# Exploring a nanobody interface with PncC

The target was nicotinamide-nucleotide amidohydrolase PncC from a bacterium of the FCB group; the sequence used may represent one domain of the protein.

Target sequence: MIKKVFEYLISNNETISFAESCSGGNLSSSISKIPGASKIFVGSIVSYSKYSKEKVLGIKRNELNAFSTVSQETTIKMAEKVKEKFNSDYSIAITGNAGPTSDSSESNVGDCFIAISYKNEIFCEKYHLVMTREDFIKTVTNKSFKLFYDKIINQ

Starting nanobody (VHH): QVQLVETGGGLVQPGGSLRLSCTASGFTVSDSFMNWVRQAPGKGLEWLSGISGGSGATYYADSVKGRFTISRDNAKNTLYLQMNSLQPDDTAVYFCAKRDGNFVQIGSPNGMGIWGQGTQVTVSS

Backbone model:
């Protein structure tokens, strides 16, 4: 999927940015490995903590307190903020709880959200992925580019 | 059986107000991302507003921001749209709607799987 997303962005002269949490930079790493990535990949923010979501992405503290840091609402906000910060055409944002343990009552182990922002529209999808942390990160990365393909390219 | 039923439409004068209701059966409104969409005569669908499941985060199209307010009453399983400062170009059939599954889309009426029958709002002097 990632190569199809890359080819689409190249052919349209459009750009993408990422806001990553549980994926730890794996979206950024995956796209940057493709020769010519600098033409379409502007940058990303790994907003792993609540602090970085507030202070780096600019999500208001009261919104973070009202929403779980792993939630549809937070992931949508991350996608909006990172697209604004990089002035990209698209953004992808991810939150999730990879486990193996969860200390938070805000989310269950295996929950994740992927959001895509483009123009005045935002898509967000929830997944539940029960697997090792390493497999969770790989799977969320693949699902992010598949969601882009399914909703943007092959609509 | 999943069903949405809109009520509260009618004729109002410019500058007036209406509150639309959407009663859900077969699912819980507070578990879903719920939407209001309208269709003016001879026009396509326009997404107006949404409210998230759980937390109740609200979203608005620029065309209605500041004039319309989405809300819900979880005890009544009912979604609301408060419409103020109505103008003739607000004349439309108003629908509540949701998508199936775990997907949400803000800013577009596309891909809604479950719709009400709609309620007519007419703004005329």
């Amino acid at each position: 999927m990632i190569k199809k997303v890359f080819e689409y962005l190249i052919s349209n002269n459009e750009t993408i940015s990422f806001a990553e949490s549980c994926s730890g930079g794996n979206l950024s790493s995956s796209i940057s490995k493709i020769p010519g990535a600098s033409k379409i990949f502007v940058g990303s923010i790994v907003s792993y903590s609540k602090y970085s979501k507030e202070k780096v992405l600019g999500i208001k503290r009261n919104e973070l307190n009202a929403f779980s840091t792993v939630s549809q609402e937070t992931t949508i906000k991350m996608a909006e903020k990172v697209k604004e910060k990089f002035n990209s055409d698209y953004s992808i944002a991810i939150t999730g709880n990879a486990g193996p343990t969860s200390d938070s009552s805000e989310s269950n182990v295996g929950d994740c959200f992927i959001a895509i922002s483009y123009k005045n529209e935002i898509f967000c999808e929830k997944y539940h992925l029960v697997m090792t942390r390493e497999d969770f990160i790989k799977t969320v990365t693949n699902k992010s580019f598949k969601l882009f393909y399914d909703k943007i390219i092959n609509q | 059986q999943v069903q949405l039923v809109e009520t509260g439409g009618g004729l109002v004068q410019p500058g007036g107000s209406l509150r639309l209701s959407c009663t859900a059966s077969g699912f819980t409104v507070s578990d879903s991302f719920m939407n209001w969409v309208r269709q003016a005569p001879g026009k396509g669908l326009e997404w107006l507003s949404g409210i998230s499941g759980g937390s109740g985060a609200t979203y608005y199209a620029d065309s209605v921001k500041g004039r319309f307010t989405i809300s819900r009453d979880n005890a009544k399983n009912t979604l609301y749209l408060q419409m103020n400062s109505l103008q003739p170009d607000d004349t439309a059939v108003y629908f509540c709607a949701k998508r199936d599954g775990n997907f949400v889309q803000i800013g577009s009426p596309n891909g809604m799987g479950i719709w009400g029958q709609g309620t007519q709002v007419t703004v005329s002097s």

The site combined a strand, running from target Glu121 to Lys126, with helical surfaces carrying target Phe67, Gln72, Glu73, Ile76 and Lys151. The nanobody's CDR3 loop lay along the strand, while CDR2 faced target Phe67 and Glu73. Numbering is sequential along each chain, without an antibody scheme, and residues belong to the nanobody unless marked as the target's.

All structures and binding outcomes described here came from computational prediction, and none was measured. Each round tested substitutions on the baseline, meaning the best design up to that point.

## Round 1: Phe103Val/Ile106Ser

The complex bearing Phe103Val/Ile106Ser was predicted to be far looser than the starting one. Phe103 had rested against target Phe123, Glu125 and Lys151, while Ile106 touched target Ile76 and shared a backbone hydrogen bond with target Ile122. The variant could not be placed reliably. Both substitutions removed nonpolar surface, a plausible cost, but their effects could not be separated.

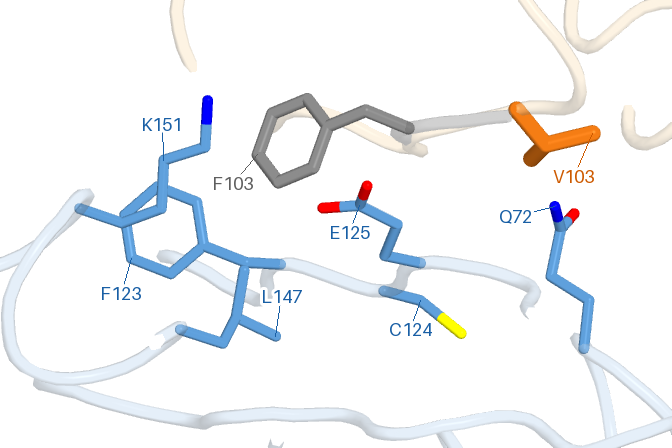
Phe103Val overlaid on the baseline pose near target Phe123, Glu125 and Lys151, with the old side chain gray, the new one orange and target residues blue. The close-ups each come from a single predicted structure, whose polar contacts are dashed; the text follows the consensus of the predictions, so the two can differ.

## Round 2: Tyr59Asn/Ile106Tyr

For the Tyr59Asn/Ile106Tyr variant, predicted binding strength shrank sharply. Tyr59 in CDR2 had only grazed target Glu73 and Ile76, whereas Ile106 sat directly against the latter. No dependable arrangement emerged. A tyrosine ring may have been too bulky at position 106, although losing the ring at 59 could also have mattered.

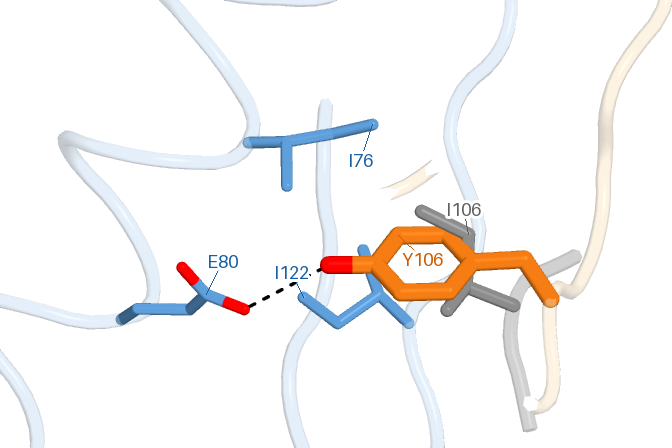
Ile106Tyr beside target Ile76, Glu80 and Ile122.

## Round 3: Asn102Ile

With Asn102Ile, modelled binding went down steeply. This CDR3 asparagine had made only glancing contact with target Cys124, Glu125 and Lys126, and the variant's placement was uncertain, so contacts did not explain the loss. Asparagine readily adopts backbone angles that are awkward for isoleucine, suggesting that loop shape might have been responsible.

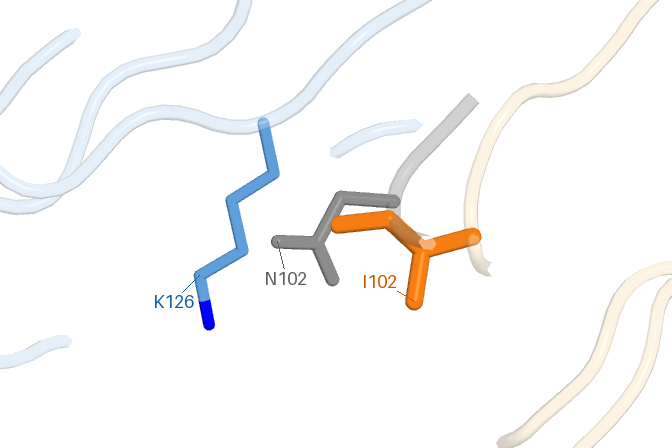
Asn102Ile beside target Lys126.

## Round 4: Gly53Asn/Val104Ala

The Gly53Asn/Val104Ala complex was computed to be much looser than the baseline. Gly53 in CDR2 had brushed target Glu73; Val104 had leaned on target Gln72 and hydrogen-bonded, backbone to backbone, with target Cys124. The new contacts could not be trusted. Alanine may have left a gap, or replacing the flexible glycine may have strained CDR2.

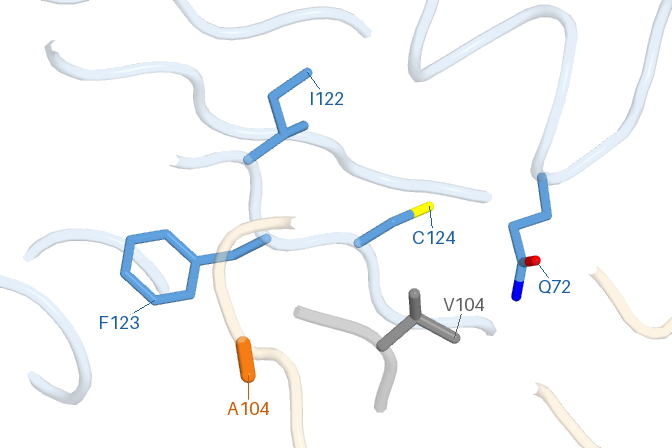
Val104Ala overlaid on the baseline pose near target Gln72 and Cys124.

## Round 5: Val104Trp

For Val104Trp, the expected strength of binding fell greatly. Valine had fitted beside target Gln72 while its backbone held target Cys124, but the tryptophan variant found no convincing position. Backbone pairing fixes where a side chain points, so the large indole ring probably had little freedom to avoid crowding.

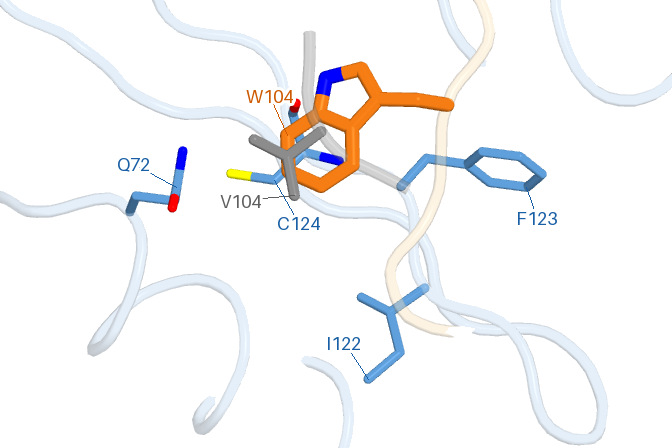
Val104Trp overlaid on the baseline pose near target Gln72, Ile122 and Cys124.

## Round 6: Gly107Ala

Predicted binding dropped a long way with Gly107Ala. Gly107 in CDR3 had scarcely met target Asn120 and Glu121, and the variant gave no reliable interface to inspect. Even one methyl group restricts a backbone, so glycine may have allowed a bend or close approach that alanine could not.

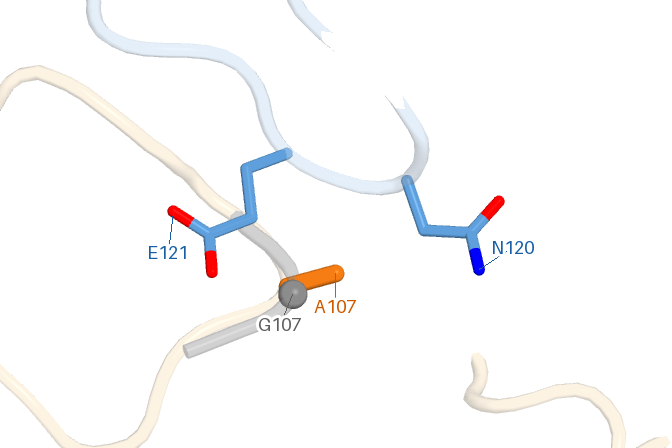
Gly107Ala overlaid on the baseline pose near target Asn120 and Glu121.

## Round 7: Phe103Met/Val104Ser

The complex with Phe103Met/Val104Ser was predicted to be looser, leaving the starting design as the baseline. Flexible methionine replaced the ring against target Phe123, and small, polar serine replaced the valine against target Gln72. Either could have weakened packing, though the variant's position was too doubtful to tell.

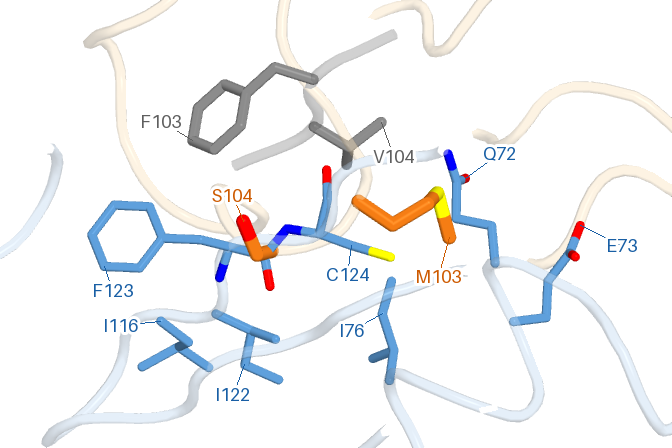
Phe103Met/Val104Ser overlaid on the baseline pose near target Gln72, Ile76, Phe123 and Cys124.

## Round 8: Gln105Arg

For the Gln105Arg variant, predicted binding strength grew, and it became the baseline. Glutamine at this CDR3 position had hydrogen-bonded to target Glu121 and lain against target Phe123. Arginine kept that packing and formed a salt bridge with the glutamate. Its charged tip suited the acid and its hydrocarbon stem suited the ring; either feature could have contributed.

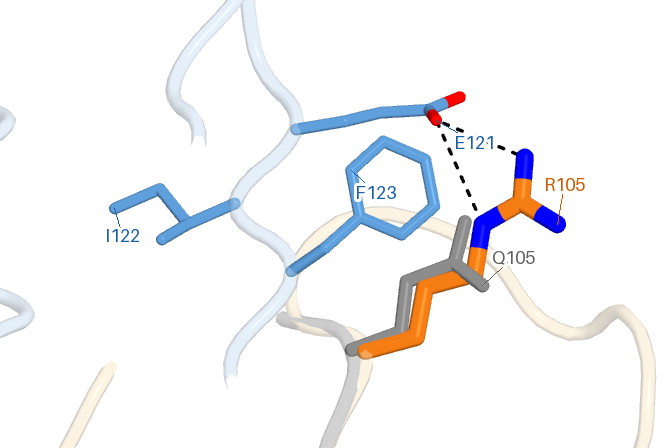
Gln105Arg beside target Glu121, Ile122 and Phe123.

## Round 9: Ser55Val/Asn110Arg

With Ser55Val/Asn110Arg, modelled binding went up greatly, and both substitutions joined Arg105 in the baseline. In CDR2, Ser55 had touched target Phe67 and hydrogen-bonded to target Glu73; valine gave up that bond and nestled against both residues. In CDR3, Asn110 had lacked a stable partner, whereas arginine reached target Gln155 with a hydrogen bond. Better nonpolar cover of the phenylalanine, the longer reach of arginine, or both might explain the gain.

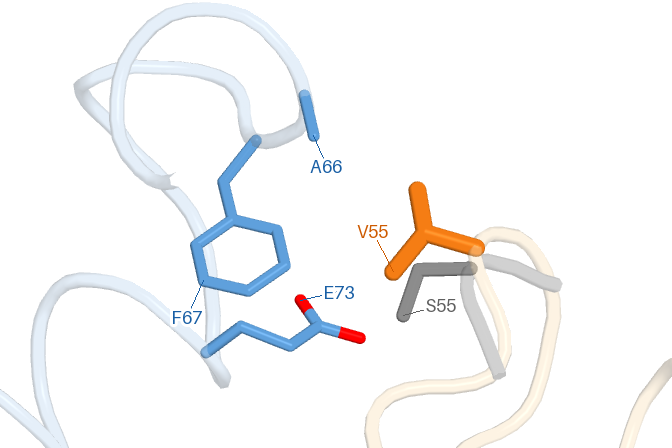
Ser55Val beside target Ala66, Phe67 and Glu73.

## Round 10: Ala57Leu

The Ala57Leu complex was expected to be far looser than the baseline. Ala57 in CDR2 had rested on target Phe67. Leucine contacted both target Phe67 and Glu73, but nearby Ser52 lost its hydrogen bond and packing with that glutamate. The larger side chain seemed to have displaced a useful neighbor, which shows why contacts beyond the substituted residue deserve checking.

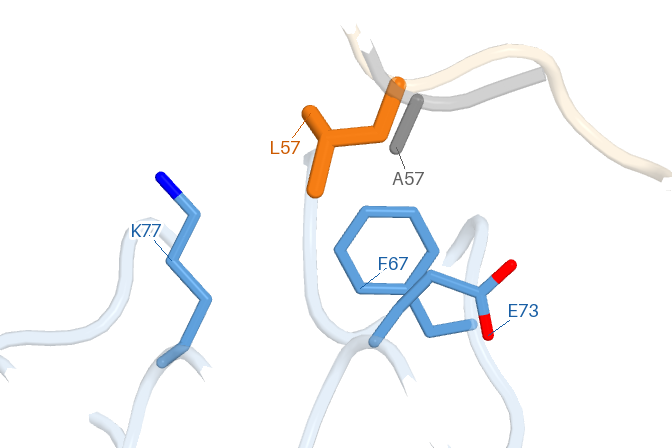
Ala57Leu beside target Phe67, Glu73 and Lys77.

## Round 11: Gly113Glu

For Gly113Glu, computed binding strength increased, and the substitution was carried forward. Neither glycine nor glutamate at this CDR3 position touched the target consistently, so the contacts offered no explanation. An indirect effect on loop conformation was possible.

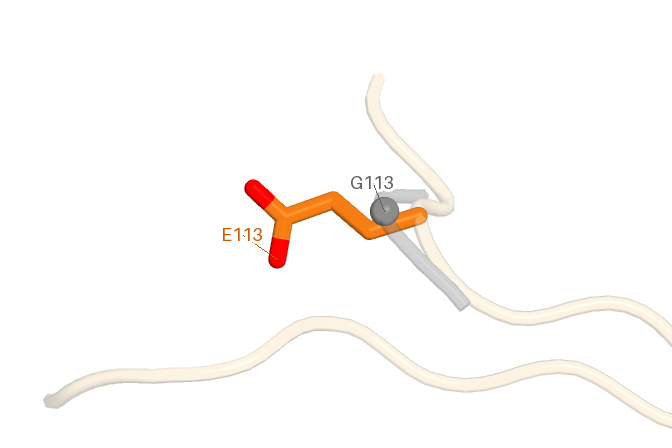
Gly113Glu, with no target residue close enough to be drawn.

## Round 12: Asn102Ile

When Asn102Ile was tried on the updated baseline, predicted binding again fell steeply. Here Asn102 had both packed against target Lys126 and shared a backbone hydrogen bond with it. Isoleucine kept only the packing. A side chain can influence a bond it does not itself make, and isoleucine's branching may have pulled the backbone out of alignment.

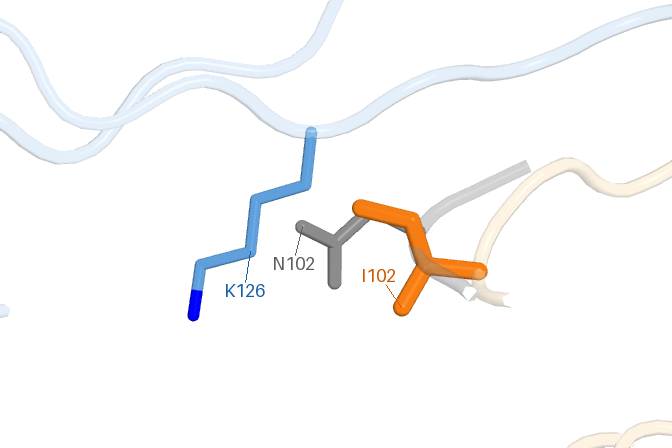
Asn102Ile next to target Lys126.

## Round 13: Ile106Val

The complex bearing Ile106Val was modelled as looser than the baseline. Valine preserved the backbone hydrogen bond to target Ile122 and packed against that residue, but lost isoleucine's contact with target Ile76. Being one carbon shorter apparently left it unable to reach across to the helix.

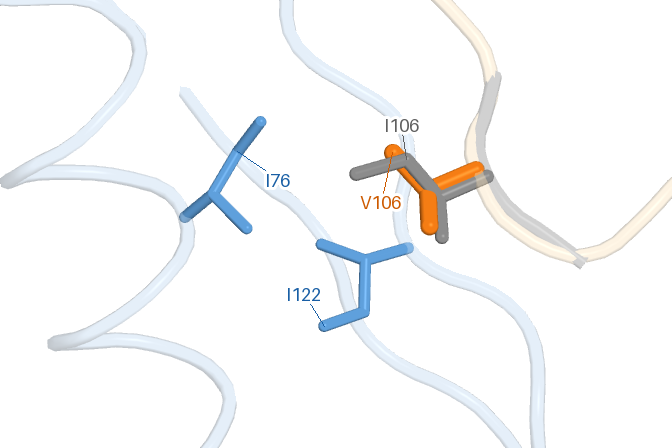
Ile106Val beside target Ile76 and Ile122.

## Round 14: Arg105Ile

For the Arg105Ile variant, predicted binding strength held about steady, and the baseline kept arginine. Isoleucine still lay against target Phe123, but the salt bridge to target Glu121 disappeared. So did the packing of Asn102 on target Lys126 and Phe103 on target Lys151, along with the Arg110 hydrogen bond to target Gln155. These interactions thus seemed dispensable here, perhaps because nonpolar packing on target Phe123 compensated.

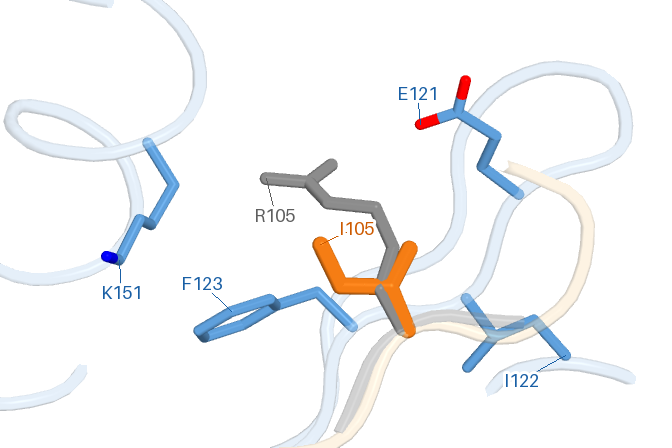
Arg105Ile with target Glu121, Phe123 and Lys151.

## Round 15: Val104Phe

Computed binding went down heavily with Val104Phe. Phenylalanine retained contact with target Gln72 and the backbone bond to target Cys124, but lost valine's packing on that cysteine. In CDR2, Ser52 and Ala57 both stopped packing on target Glu73, suggesting that extra bulk in one loop had disturbed the seating of the other.

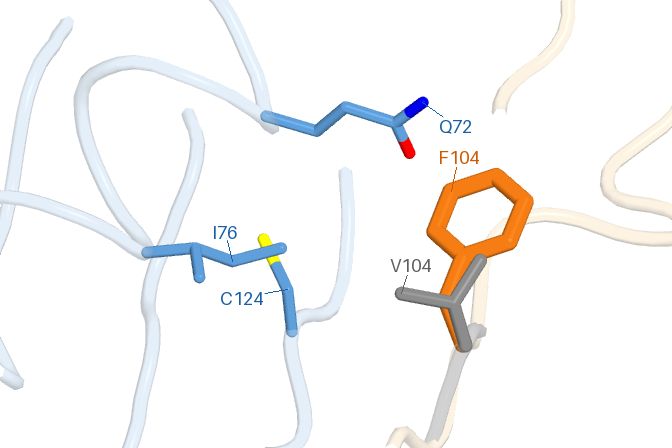
Val104Phe beside target Gln72, Ile76 and Cys124.

## Round 16: Ile106Thr

The Ile106Thr complex was predicted to be much looser than the baseline. Isoleucine had linked target Ile76 and Ile122, while the variant could not be positioned with confidence. Threonine resembles valine in shape but carries a hydroxyl, so its larger penalty suggested that polarity added to the cost of shortening this side chain.

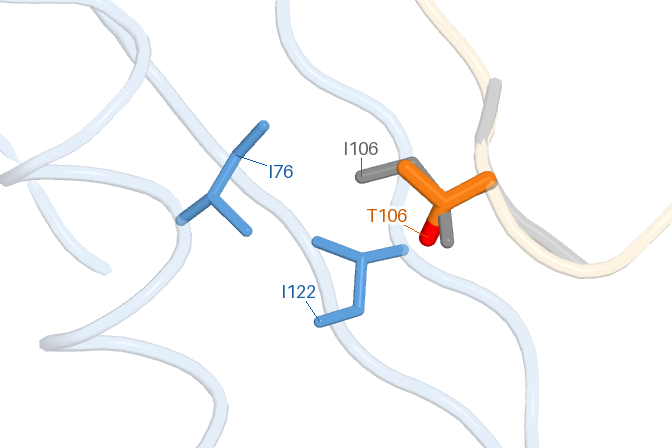
Ile106Thr beside target Ile76 and Ile122.

## Round 17: Phe103Trp/Val104Phe

For Phe103Trp/Val104Phe, expected binding strength shrank drastically. Trp103 kept the contacts with target Phe123 and Glu125 but lost target Lys151. Phe104 retained valine's contacts and added target Ile76, while Asn102 exchanged packing on target Lys126 for a new hydrogen bond to its backbone. These contacts did not readily explain so large a loss. Since Val104Phe had fared badly alone, tryptophan's own effect remained unclear.

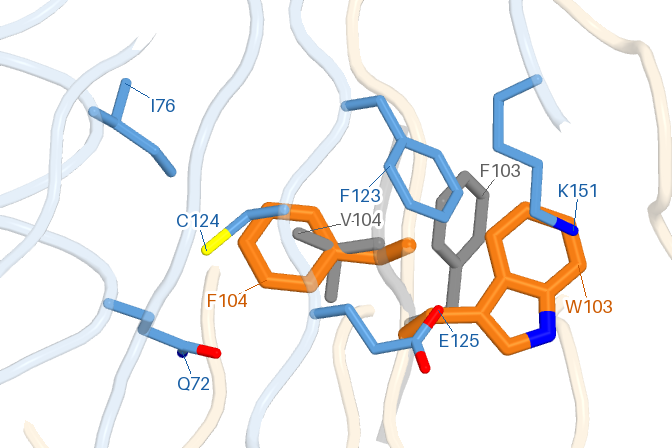
Phe103Trp/Val104Phe with target Gln72, Ile76, Phe123, Cys124, Glu125 and Lys151.

## The resulting design and the target's preferences

The best design carried Ser55Val/Gln105Arg/Asn110Arg/Gly113Glu. It was predicted to bind far better than the starting nanobody, with a confidently modelled interface.

Final sequence: QVQLVETGGGLVQPGGSLRLSCTASGFTVSDSFMNWVRQAPGKGLEWLSGISGGVGATYYADSVKGRFTISRDNAKNTLYLQMNSLQPDDTAVYFCAKRDGNFVRIGSPRGMEIWGQGTQVTVSS

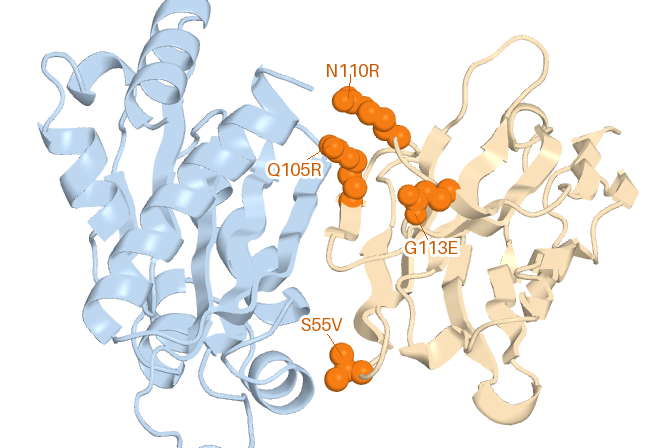
The whole final complex, with the target pale blue, the nanobody pale orange and side chains that differ from the start shown as orange spheres.

The predictions favored a CDR3 that paired with the target's strand through backbone hydrogen bonds from Asn102, Val104 and Ile106 to target Lys126, Cys124 and Ile122, respectively. Along this stretch, they preferred asparagine at 102, compact valine at 104, a nonpolar side chain long enough to reach target Ile76 at 106, and glycine at 107. Phe103 supplied aromatic packing, although it was never varied alone. Position 105 accepted arginine or isoleucine, both resting on target Phe123.

Around that core, the predictions favored a small residue at 57, leaving Ser52 in contact with target Glu73. Val55 and Arg110 helped as a pair, and Glu113 helped for reasons the contacts did not reveal. The changes to avoid, on this computed evidence, were large rings at 104, added bulk at 57 or 107, isoleucine at 102, and shorter or polar side chains at 106.